# Side-chain changes in a minibinder against a Campylobacterota DUF3972 domain-containing protein

Target sequence, possibly a single domain of the protein: MEKMTMKAYAVKHKLSLFNVVKLVKSGKLKSETVTEEGKEKVYIIADEHEVDTLKETETIGSHKKEEIELETRVSQLEAEVKVLQKEIEALKKALL

Starting minibinder, 67 residues: SNLEAYGILPRSKEDIIRFIRIALRHYSRILRNKRSMAGSPGARRLIRTVEQEMRELRRIIRRARNQ

Predicted starting complex, target first:
Amino acid sequence: MEKMTMKAYAVKHKLSLFNVVKLVKSGKLKSETVTEEGKEKVYIIADEHEVDTLKETETIGSHKKEEIELETRVSQLEAEVKVLQKEIEALKKALL
Amino acid sequence: SNLEAYGILPRSKEDIIRFIRIALRHYSRILRNKRSMAGSPGARRLIRTVEQEMRELRRIIRRARNQ
Repeated sequence: MEKMTMKAYAVKHKLSLFNVVKLVKSGKLKSETVTEEGKEKVYIIADEHEVDTLKETETIGSHKKEEIELETRVSQLEAEVKVLQKEIEALKKALL
Repeated sequence: SNLEAYGILPRSKEDIIRFIRIALRHYSRILRNKRSMAGSPGARRLIRTVEQEMRELRRIIRRARNQ
């Protein structure tokens, strides 16, 4: 089994560090937390075959997850836009 | 928001224009991912609204700077 940092894993597999953190937090990517000199470090524990299987499973589940995440993001952005619209209306009145 | 950070509304024309530019940056951030959001009818409506708002704000800034 190979051990590597999350940053090294992200570079090796051409993934963003953010995506690697999401995989670890979701439990889809095996990791180990090690305390070195009073500091916690997270290492990825995965072999080459397990990584390929994870990527295939991620692709199939990713389509459904992307749809759910998109609708959630749209709802959040709609709320943000409504707040901005109220602030902008106040600015427009102050300018006239 | 940035307006809340000040605790009062802007008083000068230059301050108001500065805050409108901040709002434009927030709208631009929202649009940065519009291609990835195009699969949702709600996202398409939101994108159109934001694009229309940005065009109006740019027109307002242009008029204010030309006066």

The site is a helical stretch of the target from L70 to L95. Its hydrophobic stripe includes L77, V81, L84, I88 and L91, bordered by polar residues such as R73, E80, Q85, E87 and K92. Two binder helices lie against it. Below, residues numbered 70 or higher belong to the target and all others to the binder. Every structure and binding outcome here is computed, and none comes from measurement.

Each variant is compared with its parent, the best design up to that point. Changes are carried forward only where stated.

## 1. I30→E

In the I30→E variant, predicted recognition of the target is poorer than in the parent. I30, in helix 1, rests against target L77, whereas the variant cannot be placed reliably. Burying a carboxylate on the hydrophobic stripe is probably costly.

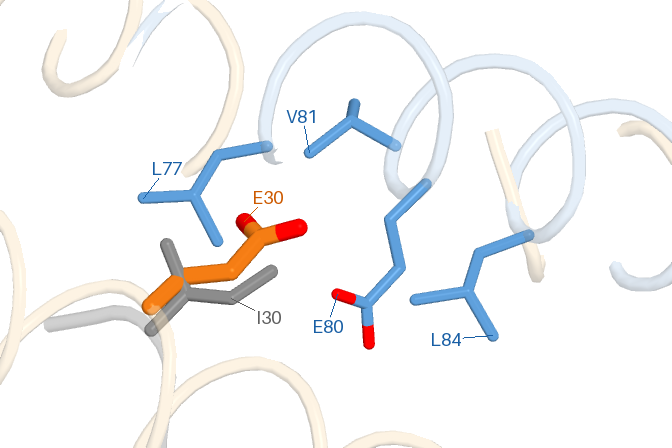
I30→E laid onto the parent's pose, with the old side chain gray, the new one orange and target L77, E80, V81 and L84 blue. In every panel, a dashed line is a polar contact in that particular model; the description keeps to bonds found in a majority of the models.

## 2. A23→G

For A23→G, the model expects binding to fall. The methyl group of A23, in helix 1, meets target I88, and no dependable pose emerges without it. This particular parent may be unable to absorb the lost packing or glycine's added flexibility.

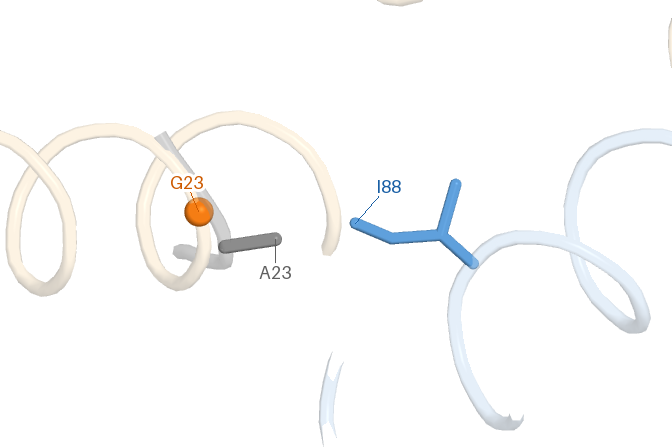
A23→G laid onto the parent's pose, beside target I88.

## 3. M37→W

The M37→W variant is predicted to preserve binding. In helix 1, methionine contacts target L70 and L77, while tryptophan covers R73, V74 and L77. Binder E53 also gains a hydrogen bond to target Q85. The larger ring appears to trade one patch for another without net benefit.

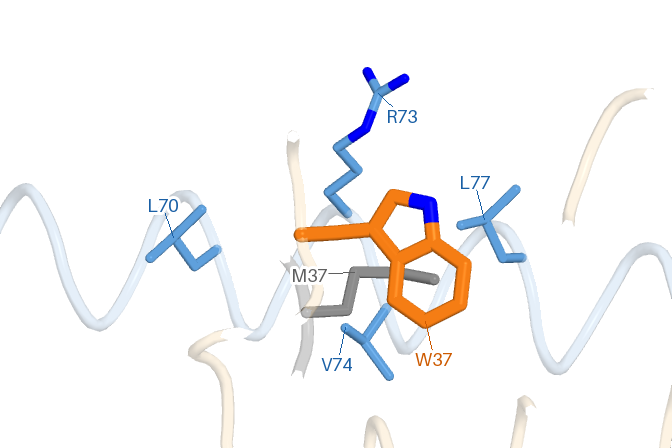
M37→W with target L70, R73, V74 and L77.

## 4. L46→T

With L46→T, the binder's predicted affinity falls. L46, in helix 2, lies against target L77, E78 and V81; the variant's placement is uncertain. Threonine is shorter, more polar and less suited to a helix, so it probably fills this space poorly.

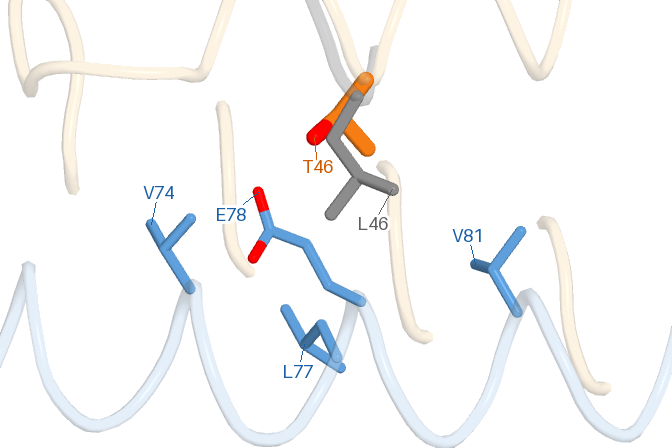
L46→T laid onto the parent's pose, with target V74, L77, E78 and V81.

## 5. L3→P

In the L3→P variant, modelled recognition is about equal to the parent's. Neither residue makes steady target contact from the N-terminal loop, which may explain why proline's restricted backbone is tolerated.

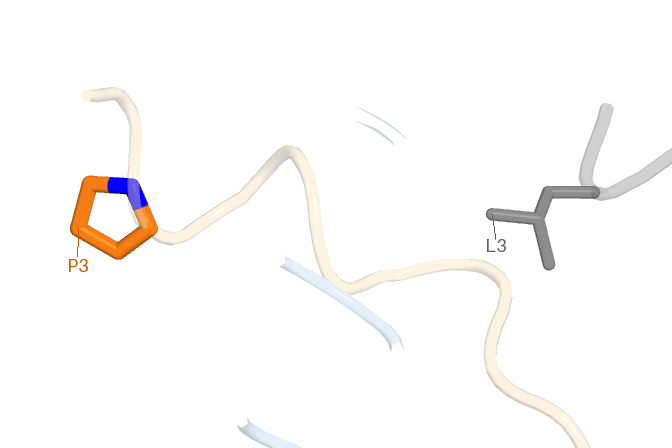
L3→P with the parent laid onto the new pose and no target residue near enough to draw.

## 6. P10→I + H26→N

For P10→I + H26→N, the model expects binding to hold. Loop residue 10 goes from no consistent contact to grazing target L91, and asparagine keeps histidine's contact with target L84 from helix 1. New contacts elsewhere, including binder V50 against target V81, bring no clear advantage.

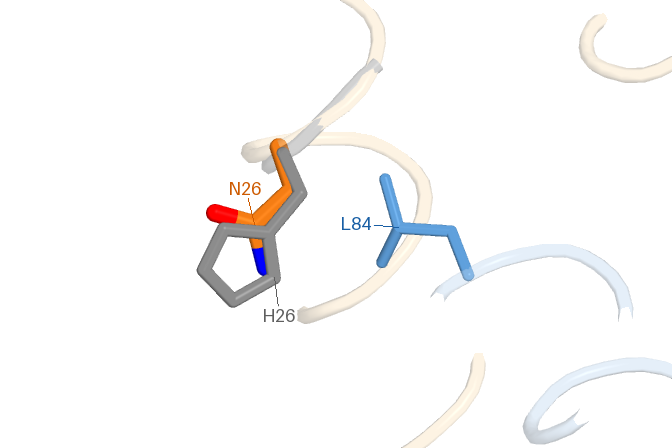
H26→N beside target L84, with the parent laid onto the new pose.

## 7. S1→I + I16→L

The S1→I + I16→L variant shows diminished binding in the prediction. Terminal S1 has no steady partner, while I16 in helix 1 sits against target L91, A94 and L95. The variant has no reliable pose. Leucine's different branching may fit this patch less well, but the two changes are not separated.

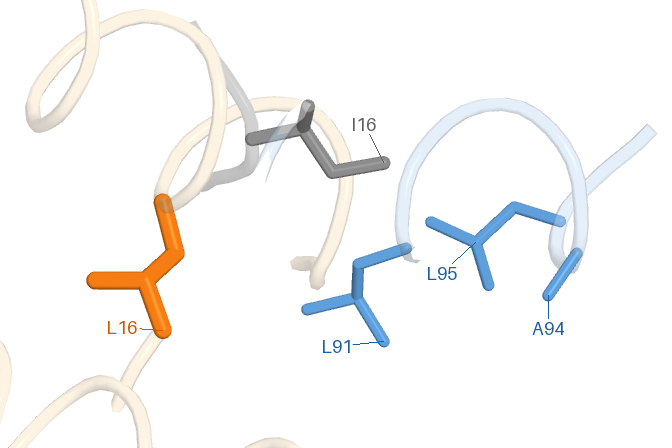
I16→L with target L91, A94 and L95.

## 8. N33→E

When the binder is modified by N33→E, its predicted affinity rises. N33, in helix 1, only brushes target R73, whereas the longer, negatively charged glutamate forms a salt bridge with it. This pairing plausibly explains the gain, and binder E53 also acquires a hydrogen bond to target Q85. The variant becomes the parent.

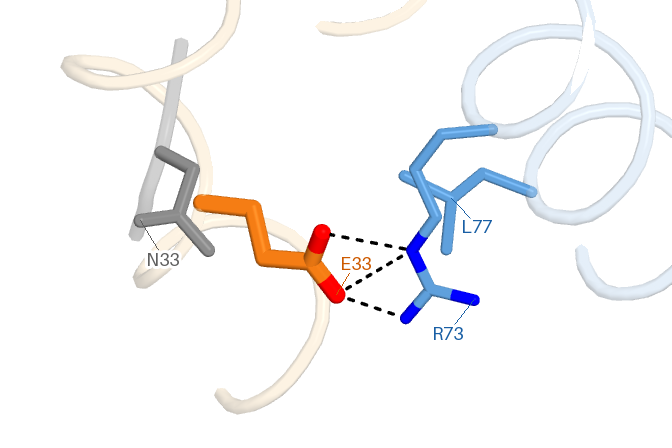
N33→E with target R73 and L77.

## 9. A23→G

In the A23→G variant of this new parent, predicted recognition is essentially unchanged. Contact with target I88 becomes marginal and binder L3 leaves target L91, but binder L57 and A64 gain packing against target K92 and L95, respectively. The same change was unfavorable before N33→E, suggesting that the added salt bridge makes the interface more tolerant.

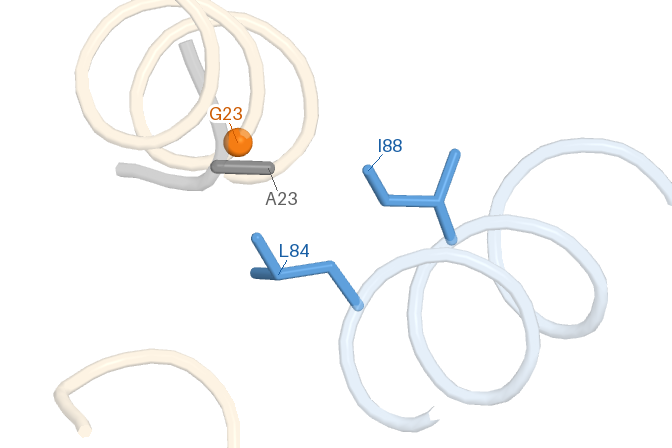
A23→G with target L84 and I88.

## 10. E4→L

For E4→L, the model expects binding to rise. Loop residue E4 has no stable contact, and leucine just reaches target E87. The backbone of binder L3 replaces S1 as a hydrogen-bond partner of E87, while L3 loses its packing on target L91. Removing a negative charge may let the loop settle nearer the acidic E87. The change is carried forward.

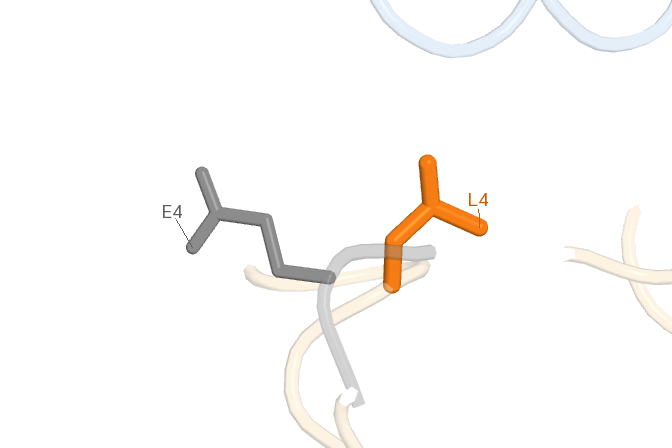
E4→L with the parent laid onto the new pose and no target residue within drawing range.

## 11. A43→R

The A43→R variant has diminished predicted binding. A43, in helix 2, lightly touches target V74. Arginine forms a salt bridge with target E71, but the binder adopts a different pose. The long side chain may gain its partner at the expense of the overall fit.

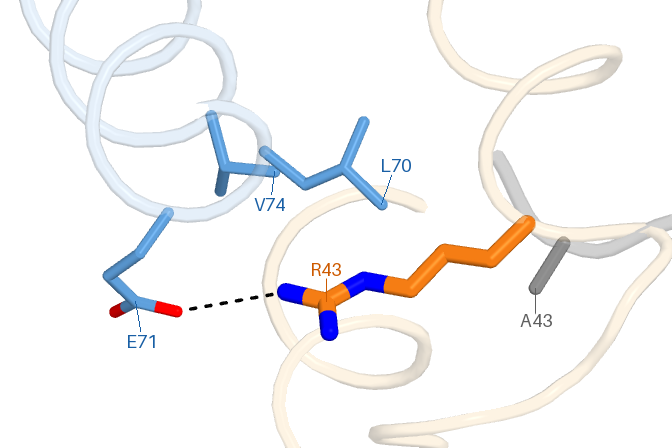
A43→R with target L70, E71 and V74, the parent laid onto the new pose.

## 12. L3→F

With L3→F, computed affinity holds steady. Both loop residues lie against target E87 and make a backbone hydrogen bond to it. Phenylalanine also reaches target L91, apparently adding too little to matter.

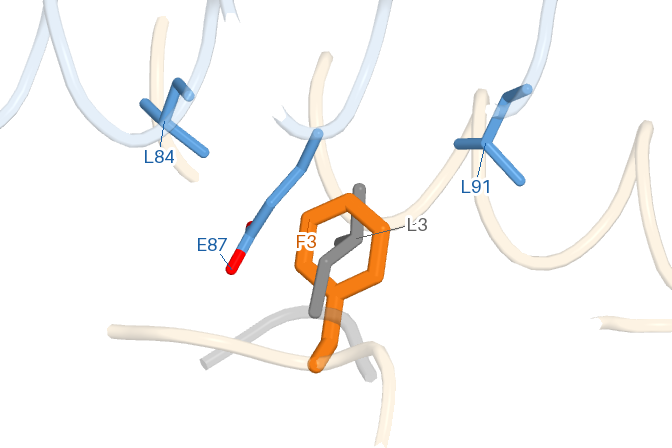
L3→F with target L84, E87 and L91.

## 13. L3→F + K34→A

In the L3→F + K34→A variant, predicted recognition improves over the parent. Residue 3 loses its hold on target E87, while residue 34 in helix 1, previously without a steady partner, grazes target L77. Nearby, binder I30 gains target V81, E33 gains L77, and M37 shifts from L77 to R73.

Because L3→F alone is neutral, the gain points to K34→A, by itself or together with F3. A small, helix-favoring alanine may help its neighbors seat better. Both changes are kept.

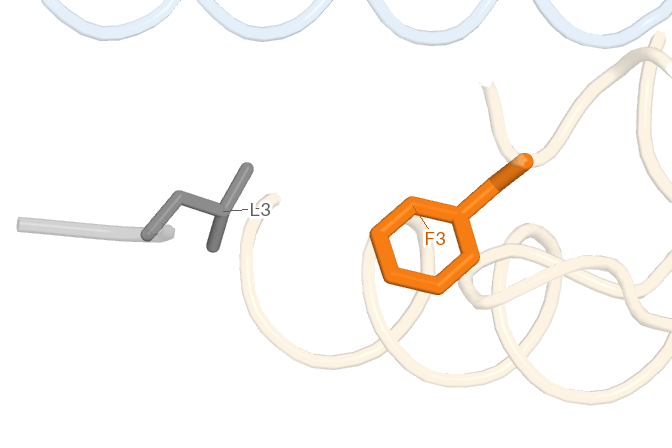
L3→F with the parent laid onto the new pose and no target residue close enough to show.

## 14. Y27→V + L46→W

For Y27→V + L46→W, the model expects binding to fall sharply. In the parent, Y27 in helix 1 spans target V81, L84 and I88, and L46 meets target L77 and E78. The variant yields no trustworthy pose. Valine may leave a cavity while tryptophan crowds the interface, though their shares of the loss are unknown.

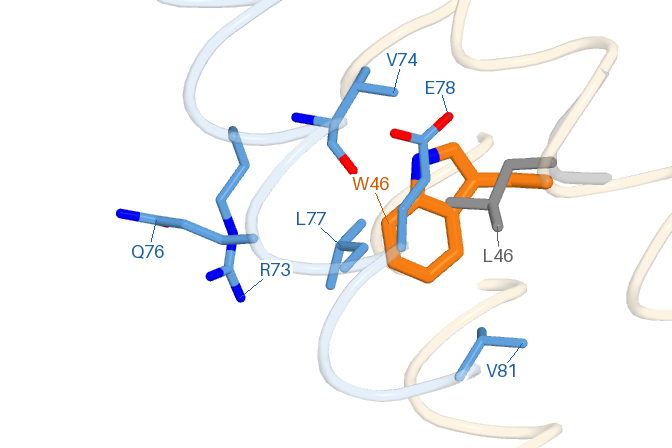
L46→W laid onto the parent's pose, with target R73, V74, Q76, L77, E78 and V81.

## 15. I20→A + E53→D

The I20→A + E53→D variant is predicted to enhance binding. Residue 20, in helix 1, only skims target L91 before and after. In helix 2, aspartate keeps the hydrogen bond to target Q85 but packs against I88 instead of Q85. Binder F3 gains a backbone hydrogen bond to target E87 and contact with A90, and binder L4 reaches target K86. Binder I16 and A23 lose packing on target L91 and I88, respectively.

The shorter side chains may allow a shift that engages the N-terminal loop, but neither can be credited alone. Both pass into the parent.

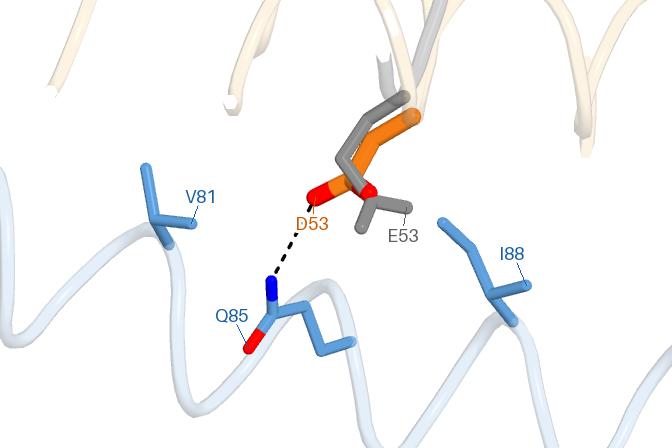
E53→D with target V81, Q85 and I88.

## 16. E56→W + A64→I

When E56→W + A64→I modifies helix 2, predicted affinity falls. Tryptophan exchanges the salt bridge to target K92 for packing against I88, L91, K92 and L95, while residue 64 stays at the fringe of target L95. Binder F3 loses its hydrogen bond to target E87 and its contact with L91, and binder I16 leaves target A94. The added bulk may displace useful interactions, although neither change is tested alone.

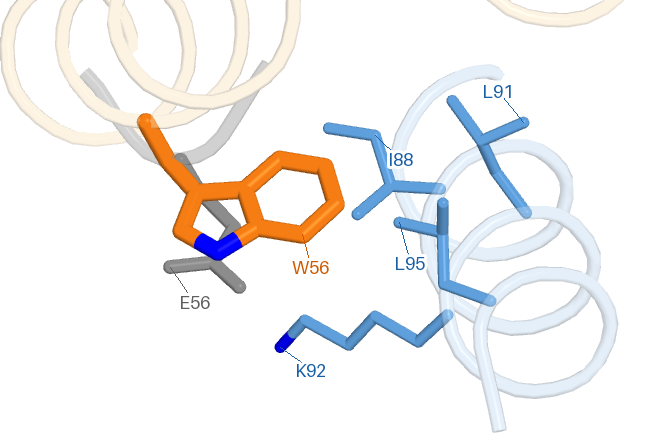
E56→W with target I88, L91, K92 and L95.

## 17. I60→Y

In the I60→Y variant, modelled recognition is poorer than in the parent. I60, in helix 2, contacts target L91, K92 and L95, of which tyrosine retains only K92. Binder I16 and A23 recover packing, but F3 loses its hydrogen bond to target E87 and its contacts with A90 and L91. The long, polar-tipped ring probably suits these leucines less well than compact isoleucine.

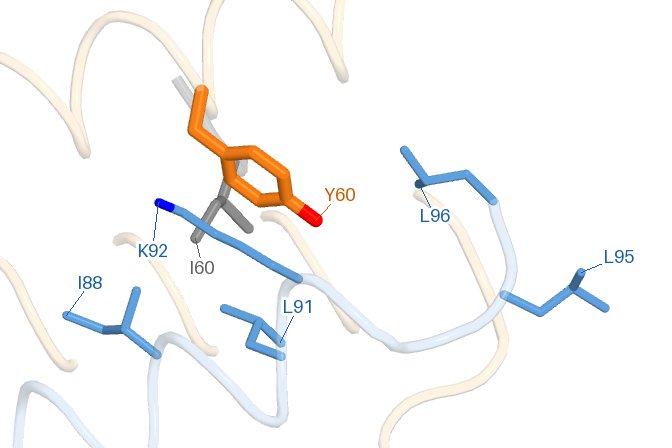
I60→Y with target I88, L91, K92, L95 and L96.

## 18. L4→M + E56→Q

For L4→M + E56→Q, the model expects binding to hold. L4 touches target K86, E87 and A90, whereas methionine keeps only A90. Glutamine replaces the salt bridge to target K92 with a hydrogen bond, and binder F3 loses its backbone bond to target E87. The contacts do not explain why these losses cost so little.

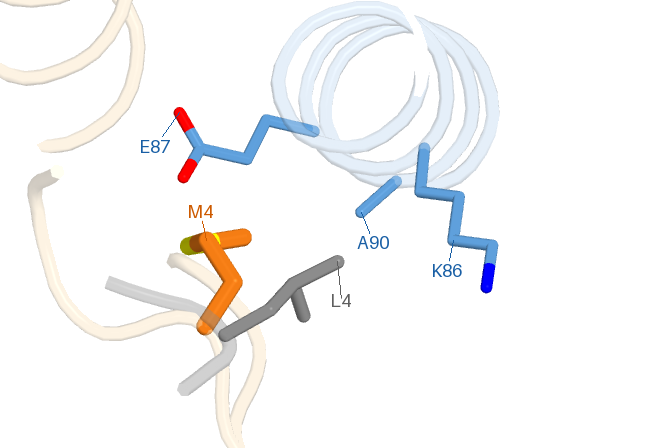
L4→M with target K86, E87 and A90.

## The final design and what the target favors

The best design is variant 15, which carries L3→F + E4→L + I20→A + N33→E + K34→A + E53→D. It is predicted to bind far better than the starting design, and its interface is modelled with confidence.

Final sequence: SNFLAYGILPRSKEDIIRFARIALRHYSRILREARSMAGSPGARRLIRTVEQDMRELRRIIRRARNQ

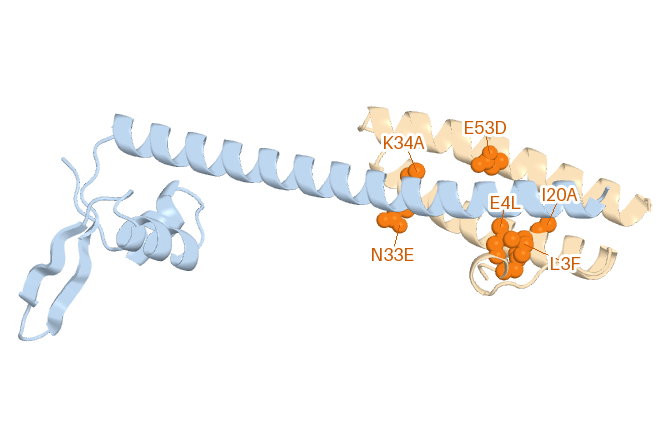
The whole final complex, with the target pale blue, the binder pale orange and side chains that differ from the start as orange spheres.

The predictions favor well-fitted, largely hydrophobic side chains along the target's stripe: binder Y27, I30 and L46 over the stretch from L77 to I88, and I16, F19 and I60 around L91 to L95. At the margins they favor complementary polar groups. Glutamate at binder position 33 pairs with target R73, aspartate at 53 bonds to Q85, and glutamate or glutamine at 56 meets K92. Binder R29 also pairs with target E80, though it is never varied. A nonpolar residue at binder position 4 is preferred to glutamate, and alanines at 20 and 34 are favored in the combinations tried.

The predictions argue against a negative charge at binder position 30, threonine at 46, arginine at 43 and tyrosine at 60. They also disfavor the paired changes that put leucine at 16, tryptophan at 56, or valine at 27 with tryptophan at 46. A larger side chain that adds a local contact is a poor trade when it disturbs the rest of the modelled interface.